# Substitutions in a minibinder against tartronate semialdehyde reductase

The target is a bacterial tartronate semialdehyde reductase.

Target sequence: MTMKVGFIGLGIMGKPMSKNLLKAGYSLVVSDRNPEAIADVIAAGAETASTAKAIAEQCDVIITMLPNSPHVKEVALGENGIIEGAKPGTVLIDMSSIAPLASREISDALKAKGVEMLDAPVSGGEPKAIDGTLSVMVGGR

Starting binder: SFSEDSRVFMSMRDEDGREVNLIIEPIKNGRYVLILYMSEDRSALIVFGPDGEVRIFRGNRDEILELYEEYRELYLSLQ

A model of the two together, with the target as the first chain:
Amino acid sequence: MTMKVGFIGLGIMGKPMSKNLLKAGYSLVVSDRNPEAIADVIAAGAETASTAKAIAEQCDVIITMLPNSPHVKEVALGENGIIEGAKPGTVLIDMSSIAPLASREISDALKAKGVEMLDAPVSGGEPKAIDGTLSVMVGGR
Amino acid sequence: SFSEDSRVFMSMRDEDGREVNLIIEPIKNGRYVLILYMSEDRSALIVFGPDGEVRIFRGNRDEILELYEEYRELYLSLQ
């Protein structure tokens, strides 16, 4: 079974992250409030869906890269949010920089629906993709 | 030689300026997927195993790298 990855948030960090996943050959379903960002990532090979719910209905892993705690909470728990479409076993990886209490609150609500959340915050730099050198770097520890 | 590999590695910074890494590694054309988030004290491994099984492990960097290597070795050895 081939995994589909949802990617919500195509800003200054999210867009290059999503393009790195596309270059690696992953199937992506993307969403953002900015239609120009969506069009750019579609041109790179992504699909899109109109709501976070629709993304959650078809993706096993969802990455969020959003500006702040209220945005993540709305996308995860709001109307047409991840919580409404996700199946048990879905994983949310939130890479947004949000308040720890907000992250815990969102995680608790998602867990009630069988969705696990990983809080994986990043706050600086543009992502750099490393293709075939990963095993050398990990093995070199 | 390494050839076209679908592994993704991203190097970024956390809120304290420390290096964090996200690795997404499909094995056997995505039949198994390992997702590794490496931070000094908040590392995690997500395992997408056979038959849609999903497991999440959390720990420090050394613990999570050890688990990652164990799962990777296992899944690479499967037919």
């Amino acid at each position: 079974m081939t995994m589909k990855v949802g990617f919500i948030g195509l800003g200054i960090m999210g867009k290059p992250m999503s393009k790195n996943l596309l270059k690696a050959g992953y199937s992506l379903v993307v969403s953002d409030r900015n239609p120009e960002a969506i069009a750019d990532v579609i041109a790179a090979g992504a699909e899109t869906a109109s709501t976070a719910k629709a993304i959650a209905e078809q993706c096993d892993v969802i990455i969020t890269m959003l500006p702040n705690s209220p945005h993540v909470k709305e996308v995860a728990l709001g109307e047409n949010g991840i919580i409404e479409g996700a199946k048990p076993g879905t994983v949310l990886i939130d890479m947004s920089s949000i308040a720890p209490l907000a992250s815990r609150e969102i995680s608790d609500a998602l867990k009630a629906k069988g969705v696990e959340m990983l809080d994986a915050p990043v706050s600086g730099g543009e992502p750099k993709a490393i293709d075939g050198t990963l095993s050398v770097m990990v093995g070199g520890r | 030689s390494f050839s076209e590999d679908s592994r993704v590695f991203m190097s970024m910074r956390d809120e304290d300026g420390r290096e964090v890494n996200l690795i997404i590694e499909p094995i056997k054309n995505g039949r198994y997927v390992l997702i590794l988030y490496m931070s000094e004290d908040r590392s995690a491994l997500i395992v997408f195993g056979p038959d849609g099984e999903v497991r999440i492990f959390r720990g420090n960097r050394d613990e999570i790298l050890e688990l990652y290597e164990e799962y990777r070795e296992l899944y690479l050895s499967l037919q």

All structures and binding effects here are computed; none come from measurements.

## S6D

Binder S6, on the first strand, only grazes target A24 and Y26. The short version for S6D: likely no change in binding. The aspartate finds no lasting partner, so little seems gained or lost. The starting design remains the baseline.

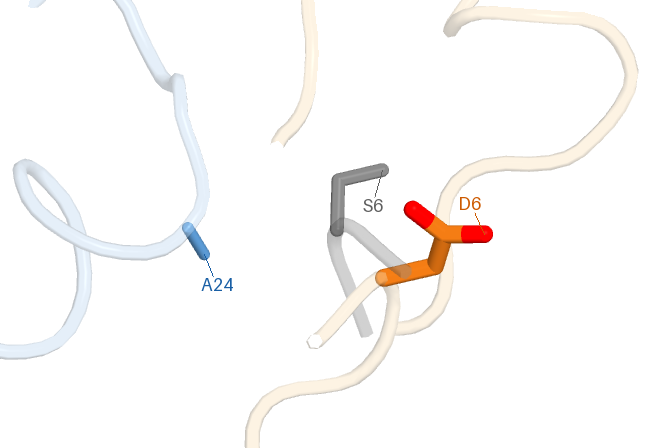
S6D near target A24, with the old side chain gray, the new one orange and target residues blue. Dashes in these pictures mark polar contacts in a single prediction; a bond that most other predictions lack is treated as absent in the text.

## L22K

Binder L22, on the second strand, rests against target M95. With L22K, the predicted grip loosens sharply, and the baseline stays. The variant cannot be placed reliably, probably because a charged amine is costly to bury against a methionine.

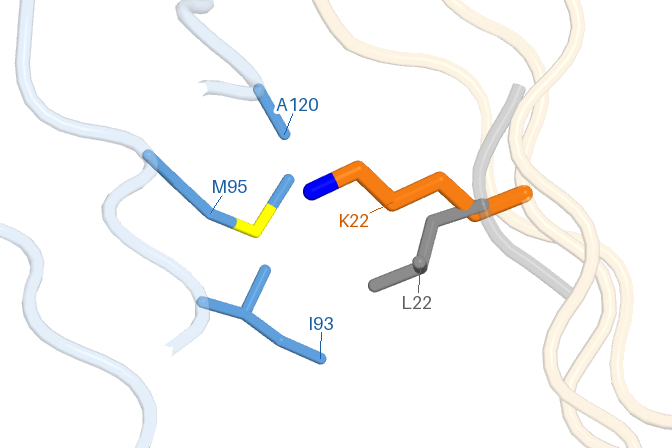
L22K laid onto the earlier pose, with target I93, M95 and A120.

## A44S and I46Y

On the binder's fourth strand, A44 meets target L118 and I46 meets V91 and I93. Together, A44S and I46Y weaken predicted affinity and are dropped. The binding mode becomes uncertain. Tyrosine may crowd this aliphatic patch, or serine may be too polar for it.

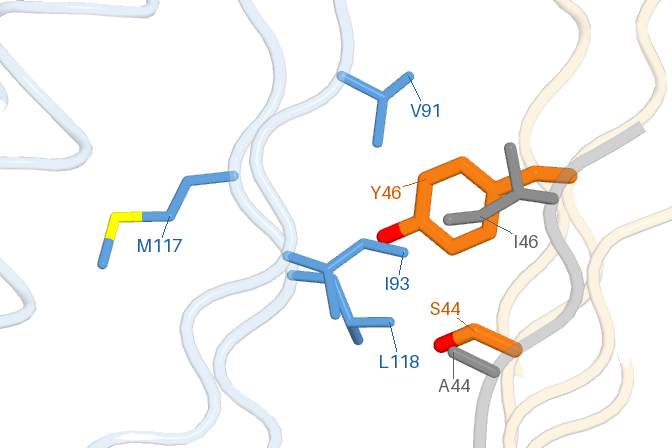
A44S and I46Y with target V91, I93, M117 and L118.

## S6R and I24L

Binder S6 skims target A24 and Y26, while second-strand I24 leans on Y26. The predicted effect of S6R and I24L is an improvement, and both enter the baseline. R6 only brushes target residues 24 to 26, but L24 reaches L21 as well as Y26. Leucine's different branching may fit better, though neither substitution is tested alone.

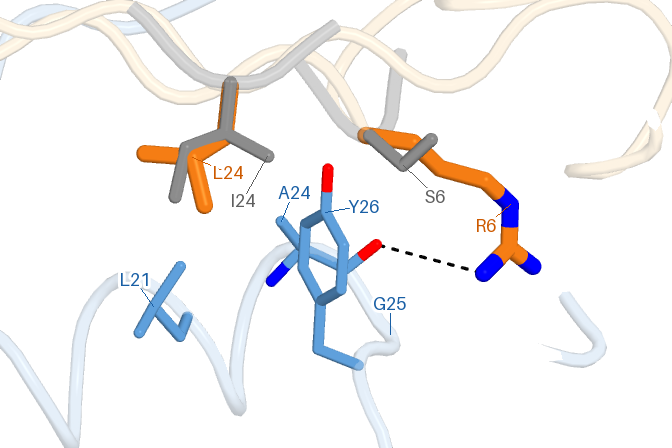
S6R and I24L with target L21, A24, G25 and Y26.

## S11R and G52P

Binder S11 makes a main-chain hydrogen bond with target K128; fifth-strand G52 has no regular partner. The computed verdict on S11R with G52P is a badly impaired binder, so neither is kept. R11 merely grazes target A129, and the backbone bond from binder F9 to target I130 goes too. Arginine may disturb this pairing, or proline may strain the binder's sheet.

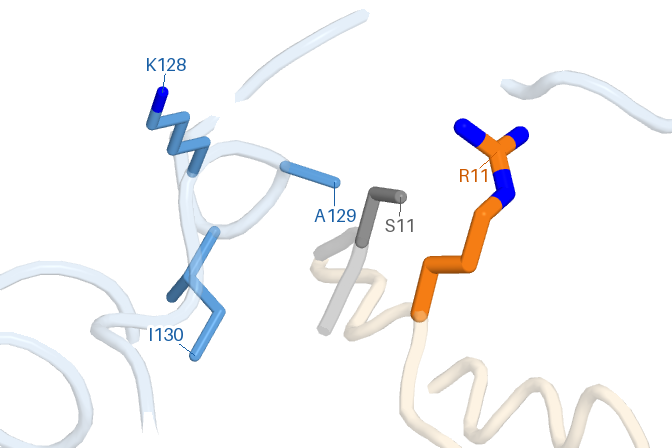
S11R with target K128, A129 and I130.

## F2E, D5S, P26S and F48R

Near the binder's N terminus, F2 is clear of the target and D5 grazes A24. Second-strand P26 touches target M1, and fourth-strand F48 lies against M3 and V91. In short, F2E, D5S, P26S and F48R together give likely much better binding, and all join the baseline.

R48 forms a salt bridge with target D60 and a hydrogen bond to the G89 backbone. S26 lies against target Y26 with a backbone hydrogen bond, and binder R6 gains bonds to G25 and Y26. E2 and S5 stay out of contact. The new polar links plausibly outweigh a few lost hydrophobic contacts, but no single substitution can take the credit.

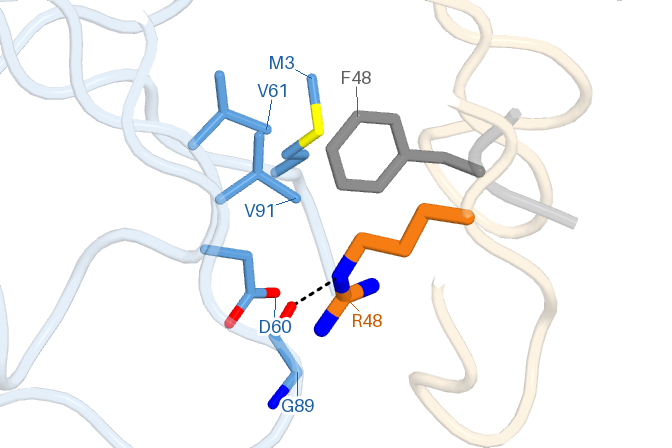
F48R with target M3, D60, V61, G89 and V91.

## M12R, L24I, R48F and Y71V

Binder M12 nestles among target M17, M95, V122 and P127. L24 engages target Y26, R48 pairs with D60, and helical Y71 makes no lasting contact. M12R, L24I, R48F and Y71V loosen the modelled grip greatly and are discarded. No dependable pose emerges. Putting charge into a hydrophobic pocket and removing the salt bridge are both plausible causes.

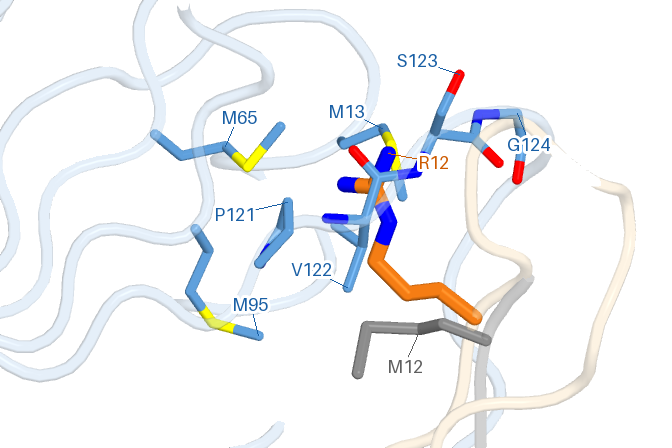
M12R laid onto the earlier pose, with target M13, M95 and P121 to G124.

## M10V, R13W, E15N and G30L

Binder M10 touches target M17 and N20, and R13 pairs its backbone with S123. In the binder's loops, E15 hydrogen-bonds to target S97 and G30 brushes M3. These four substitutions greatly weaken predicted affinity, and the baseline stands.

V10 meets target M17 and P127, W13 adds G124, L30 reaches Y26, and N15 only skims S97 and S123. The binder shifts and loses its backbone bonds to target K128 and I130, which may cost more than the new contacts repay.

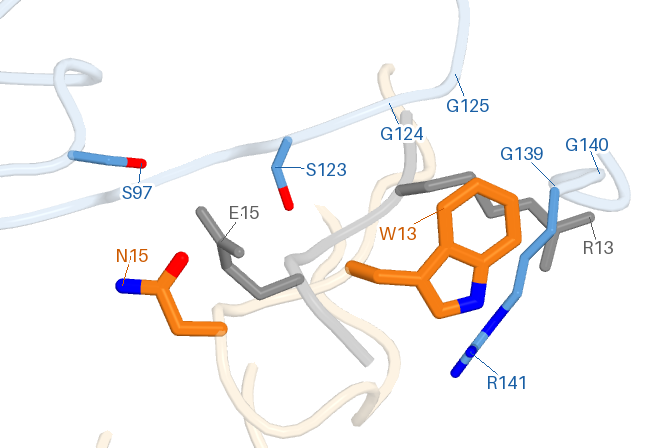
R13W and E15N with target S97, S123, G124 and G125.

## M10L

First-strand M10 sits against target M17 and N20. Judged against the baseline, the predicted effect of M10L is neutral, and methionine stays. Leucine keeps both contacts and adds target A129, suggesting that a similarly sized hydrophobe does the same job.

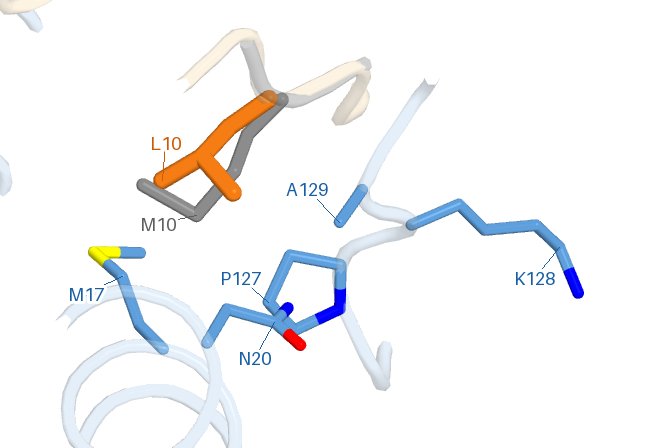
M10L with target M17, N20 and P127 to A129.

## M10S, V33A, V54A and I56D

Besides M10's contacts with target M17 and N20, binder V33 grazes M3 and V61. On the fifth strand, V54 covers target G89, V91 and E116, and I56 also touches E116. The verdict on M10S, V33A, V54A and I56D is a severely impaired binder in the prediction, and none is retained. The three shortened side chains at 10, 33 and 54 all give up contact, while D56 sits near target E116. Lost packing and charge repulsion probably compound each other.

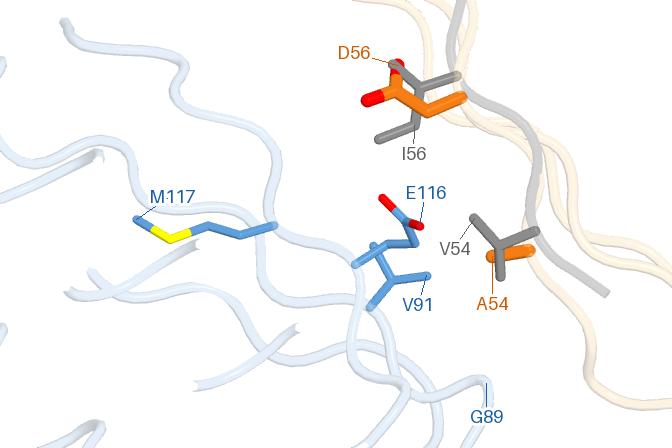
V54A and I56D with target G89, V91, E116 and M117.

## S26M

Binder S26 contacts target Y26 and makes a backbone hydrogen bond with it. For S26M, the short answer is likely no change in binding, so serine stays. Methionine touches target M3 and Y26 but lacks the hydrogen bond, perhaps an even trade.

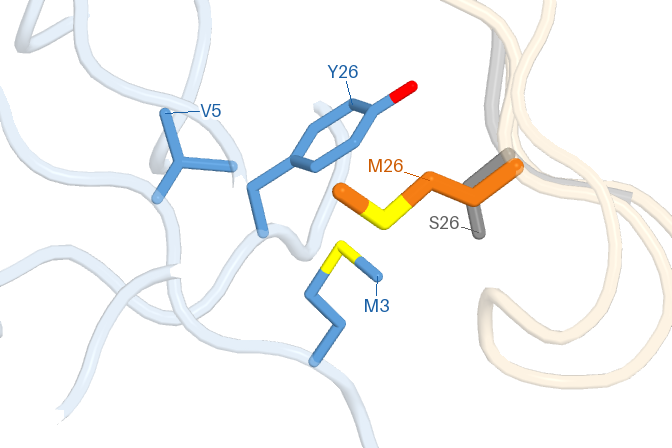
S26M with target M3, V5 and Y26.

## R6N and L24R

Binder R6 lies along target A24, G25 and Y26, hydrogen-bonding to all three, and L24 also holds Y26. R6N with L24R slackens the predicted grip drastically, leaving the baseline unchanged. The pose is no longer trustworthy. Asparagine may be too short to replace arginine, and R24 would bring charge to a largely hydrophobic spot.

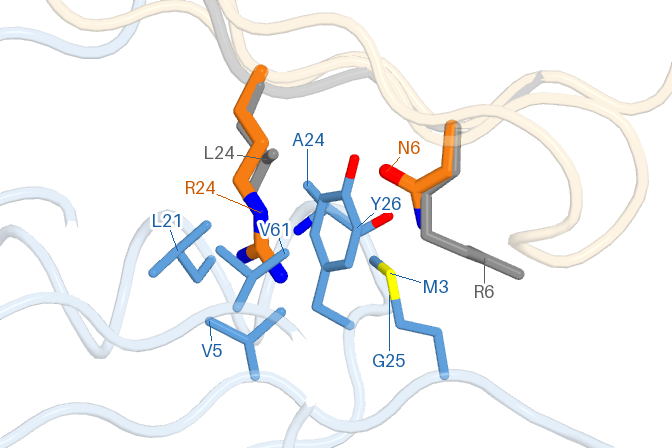
R6N and L24R laid onto the earlier pose, with target L21, A24, G25 and Y26.

## R48H and E69P

Binder R48 links target D60 and G89, while E69, in the binder's helix, touches L134. The pair R48H and E69P weakens computed affinity heavily and is set aside. Where the variant sits is unclear. Histidine is shorter and mostly neutral, so it probably cannot keep the salt bridge, but proline could equally disrupt the helix.

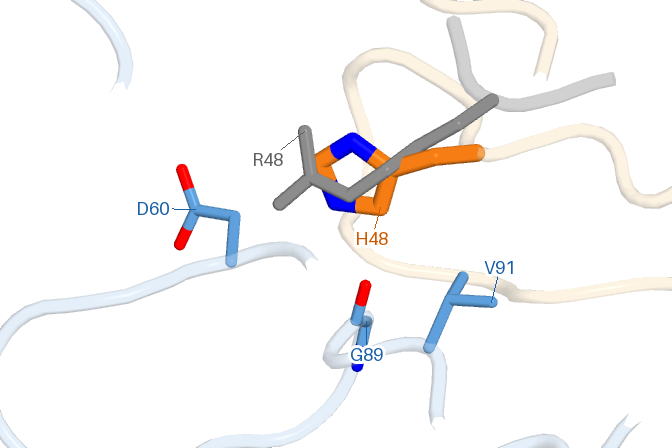
R48H laid onto the earlier pose, with target D60, G89 and V91.

## I46V

Binder I46 now rests on target V91 and L118. The modelled effect of I46V is an improvement, and this becomes the baseline. Valine keeps the same partners, so the contacts do not explain the gain. A tight space would fit both this result and the earlier loss with tyrosine.

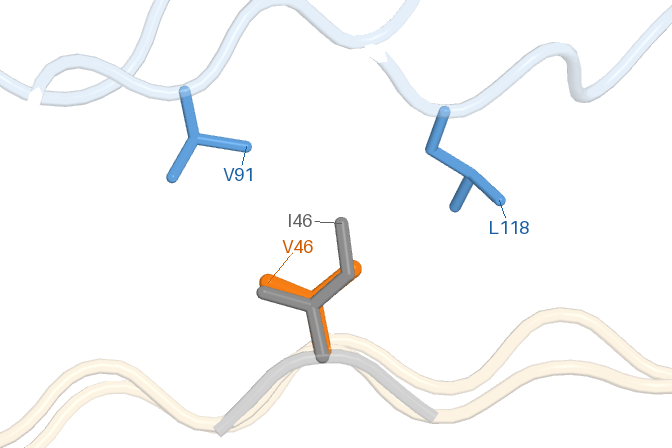
I46V with target V91 and L118.

## R6Y, E25N, E66N and Y68H

Binder R6 grips target A24 to Y26, and E25 brushes Y26. In the helix, E66 has no regular partner and Y68 touches target V138. The predicted verdict on R6Y, E25N, E66N and Y68H is an impaired binder, so the baseline holds.

Y6 and N25 only skim target Y26, N66 stays free, and H68 meets L134 instead of V138. Binder R42 also loses its salt bridge and hydrogen bond with target D119. These scattered losses probably add up.

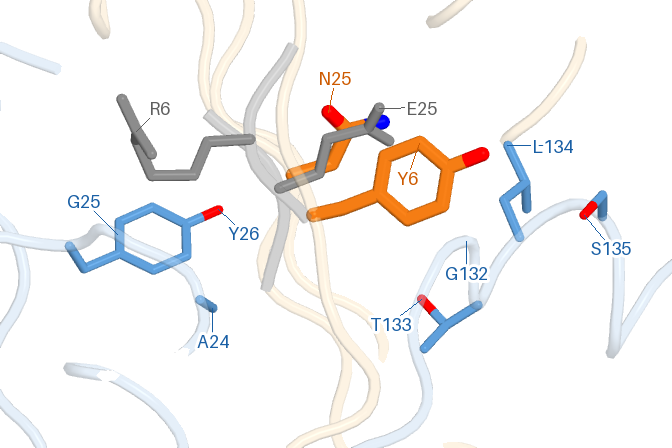
R6Y and E25N with target A24 to Y26 and G132 to S135.

## L24F, G30F, I56L and E66Q

Binder L24 holds target Y26, G30 grazes M3, I56 skims E116 and M117, and E66 is free. In brief, L24F, G30F, I56L and E66Q likely leave binding unchanged, and they are not adopted.

The pose shifts, with F24 reaching target L21, Y26 and I63, F30 meeting G25 and Y26, and L56 touching L118; Q66 stays free. Binder R6 loses its hold on target G25 and Y26, which may cancel the added packing.

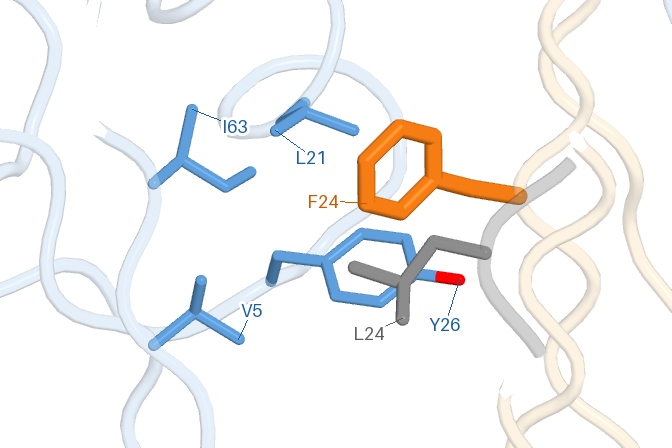
L24F with target V5, L21, Y26 and I63.

## R6Y, S11I, L24V and D51N

Binder R6 and L24 both engage target Y26, S11 pairs with K128, and loop residue D51 has no lasting partner. R6Y, S11I, L24V and D51N loosen the expected grip a great deal and are not kept.

Y6, I11 and V24 preserve most of the old contacts, and N51 makes none. R6's bond to target A24 goes, as do the contacts of binder V8 with L21 and M12 with M95. These changes hardly explain so large a drop.

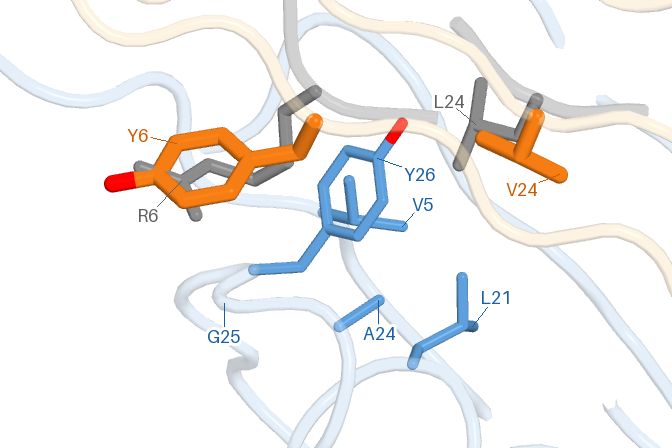
R6Y and L24V with target V5, L21, A24, G25 and Y26.

## E15Q, I23T, S26I and E66L

Binder E15 has a backbone bond with target S123, I23 touches V138, S26 engages Y26, and E66 is free. Together, E15Q, I23T, S26I and E66L weaken predicted affinity, and the baseline stays.

I26 adds target M3 and V5, but Q15 only brushes K128, and T23 and L66 find no partner. The binder shifts, losing V8's contacts with target L21 and A24 and F9's backbone bond with I130. Again, a disturbed first strand may outweigh new packing.

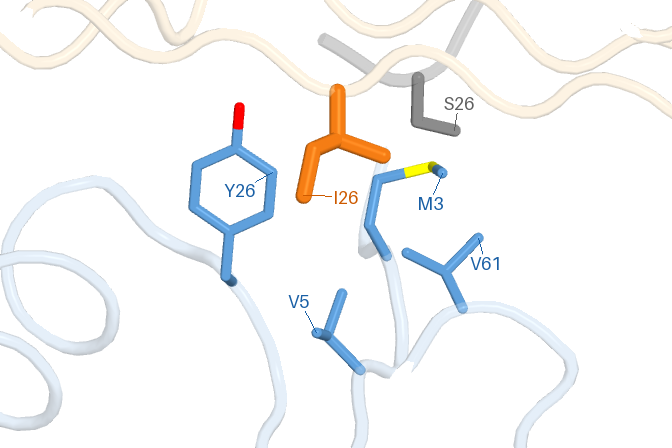
S26I with target M3, V5, Y26 and V61, the old binder laid onto the new pose.

## E66V

Helical E66 makes no sustained contact with the target. The predicted effect of E66V is neutral, and glutamate stays. Valine makes none either, so the position seems to matter little, although binder R42 loses its hydrogen bond to target D119.

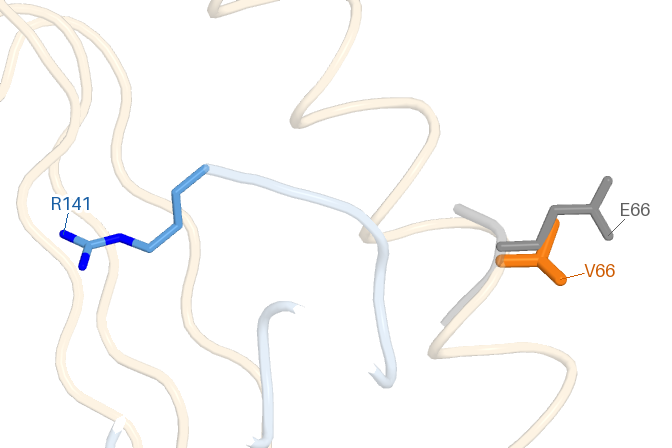
E66V with target R141.

## The final design

The best design carries F2E, D5S, S6R, I24L, P26S, I46V and F48R. Its interface is confidently modelled, and it is predicted to bind far better than the start.

Final binder: SESESRRVFMSMRDEDGREVNLILESIKNGRYVLILYMSEDRSALVVRGPDGEVRIFRGNRDEILELYEEYRELYLSLQ

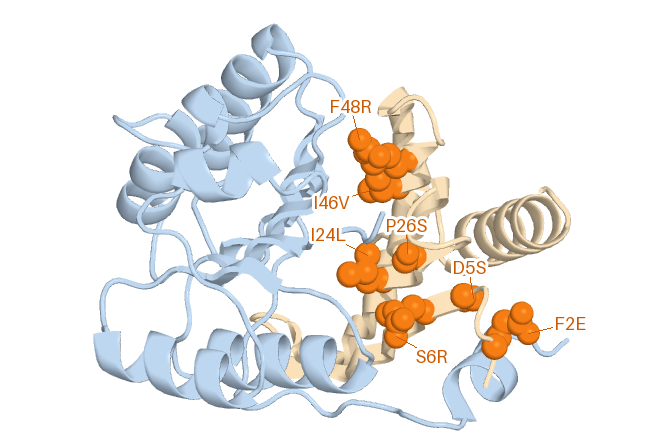
The final complex, with the target pale blue, the binder pale orange and side chains that differ from the start as orange spheres.

## What this target wants

The predictions favor a first strand whose backbone pairs with the target, through binder F9, S11 and R13 to target I130, K128 and S123. Variants that break the I130 bond fare worse, even when they gain contacts elsewhere.

They also favor hydrophobic side chains in the core: methionine or leucine at binder position 10 against target M17, methionine at 12 and leucine at 22 around M95, and leucine at 24 beside Y26. Against target V91 and L118, valine at 46 does better than isoleucine.

Arginines supply polar links, with binder R6 on the target backbone at A24, R42 on D119 and R48 on D60, though their individual contributions are never isolated. Binder position 26 accepts serine or methionine, and 66 appears permissive.

The predictions argue against charge in the hydrophobic core, most directly at binder position 22. With less certainty, since these substitutions come in groups, they also disfavor arginine at 12 or 24, a bulky ring at 46, an acid at 56 beside target E116, replacing R6, S11 or R48, and new prolines in the sheet or helix.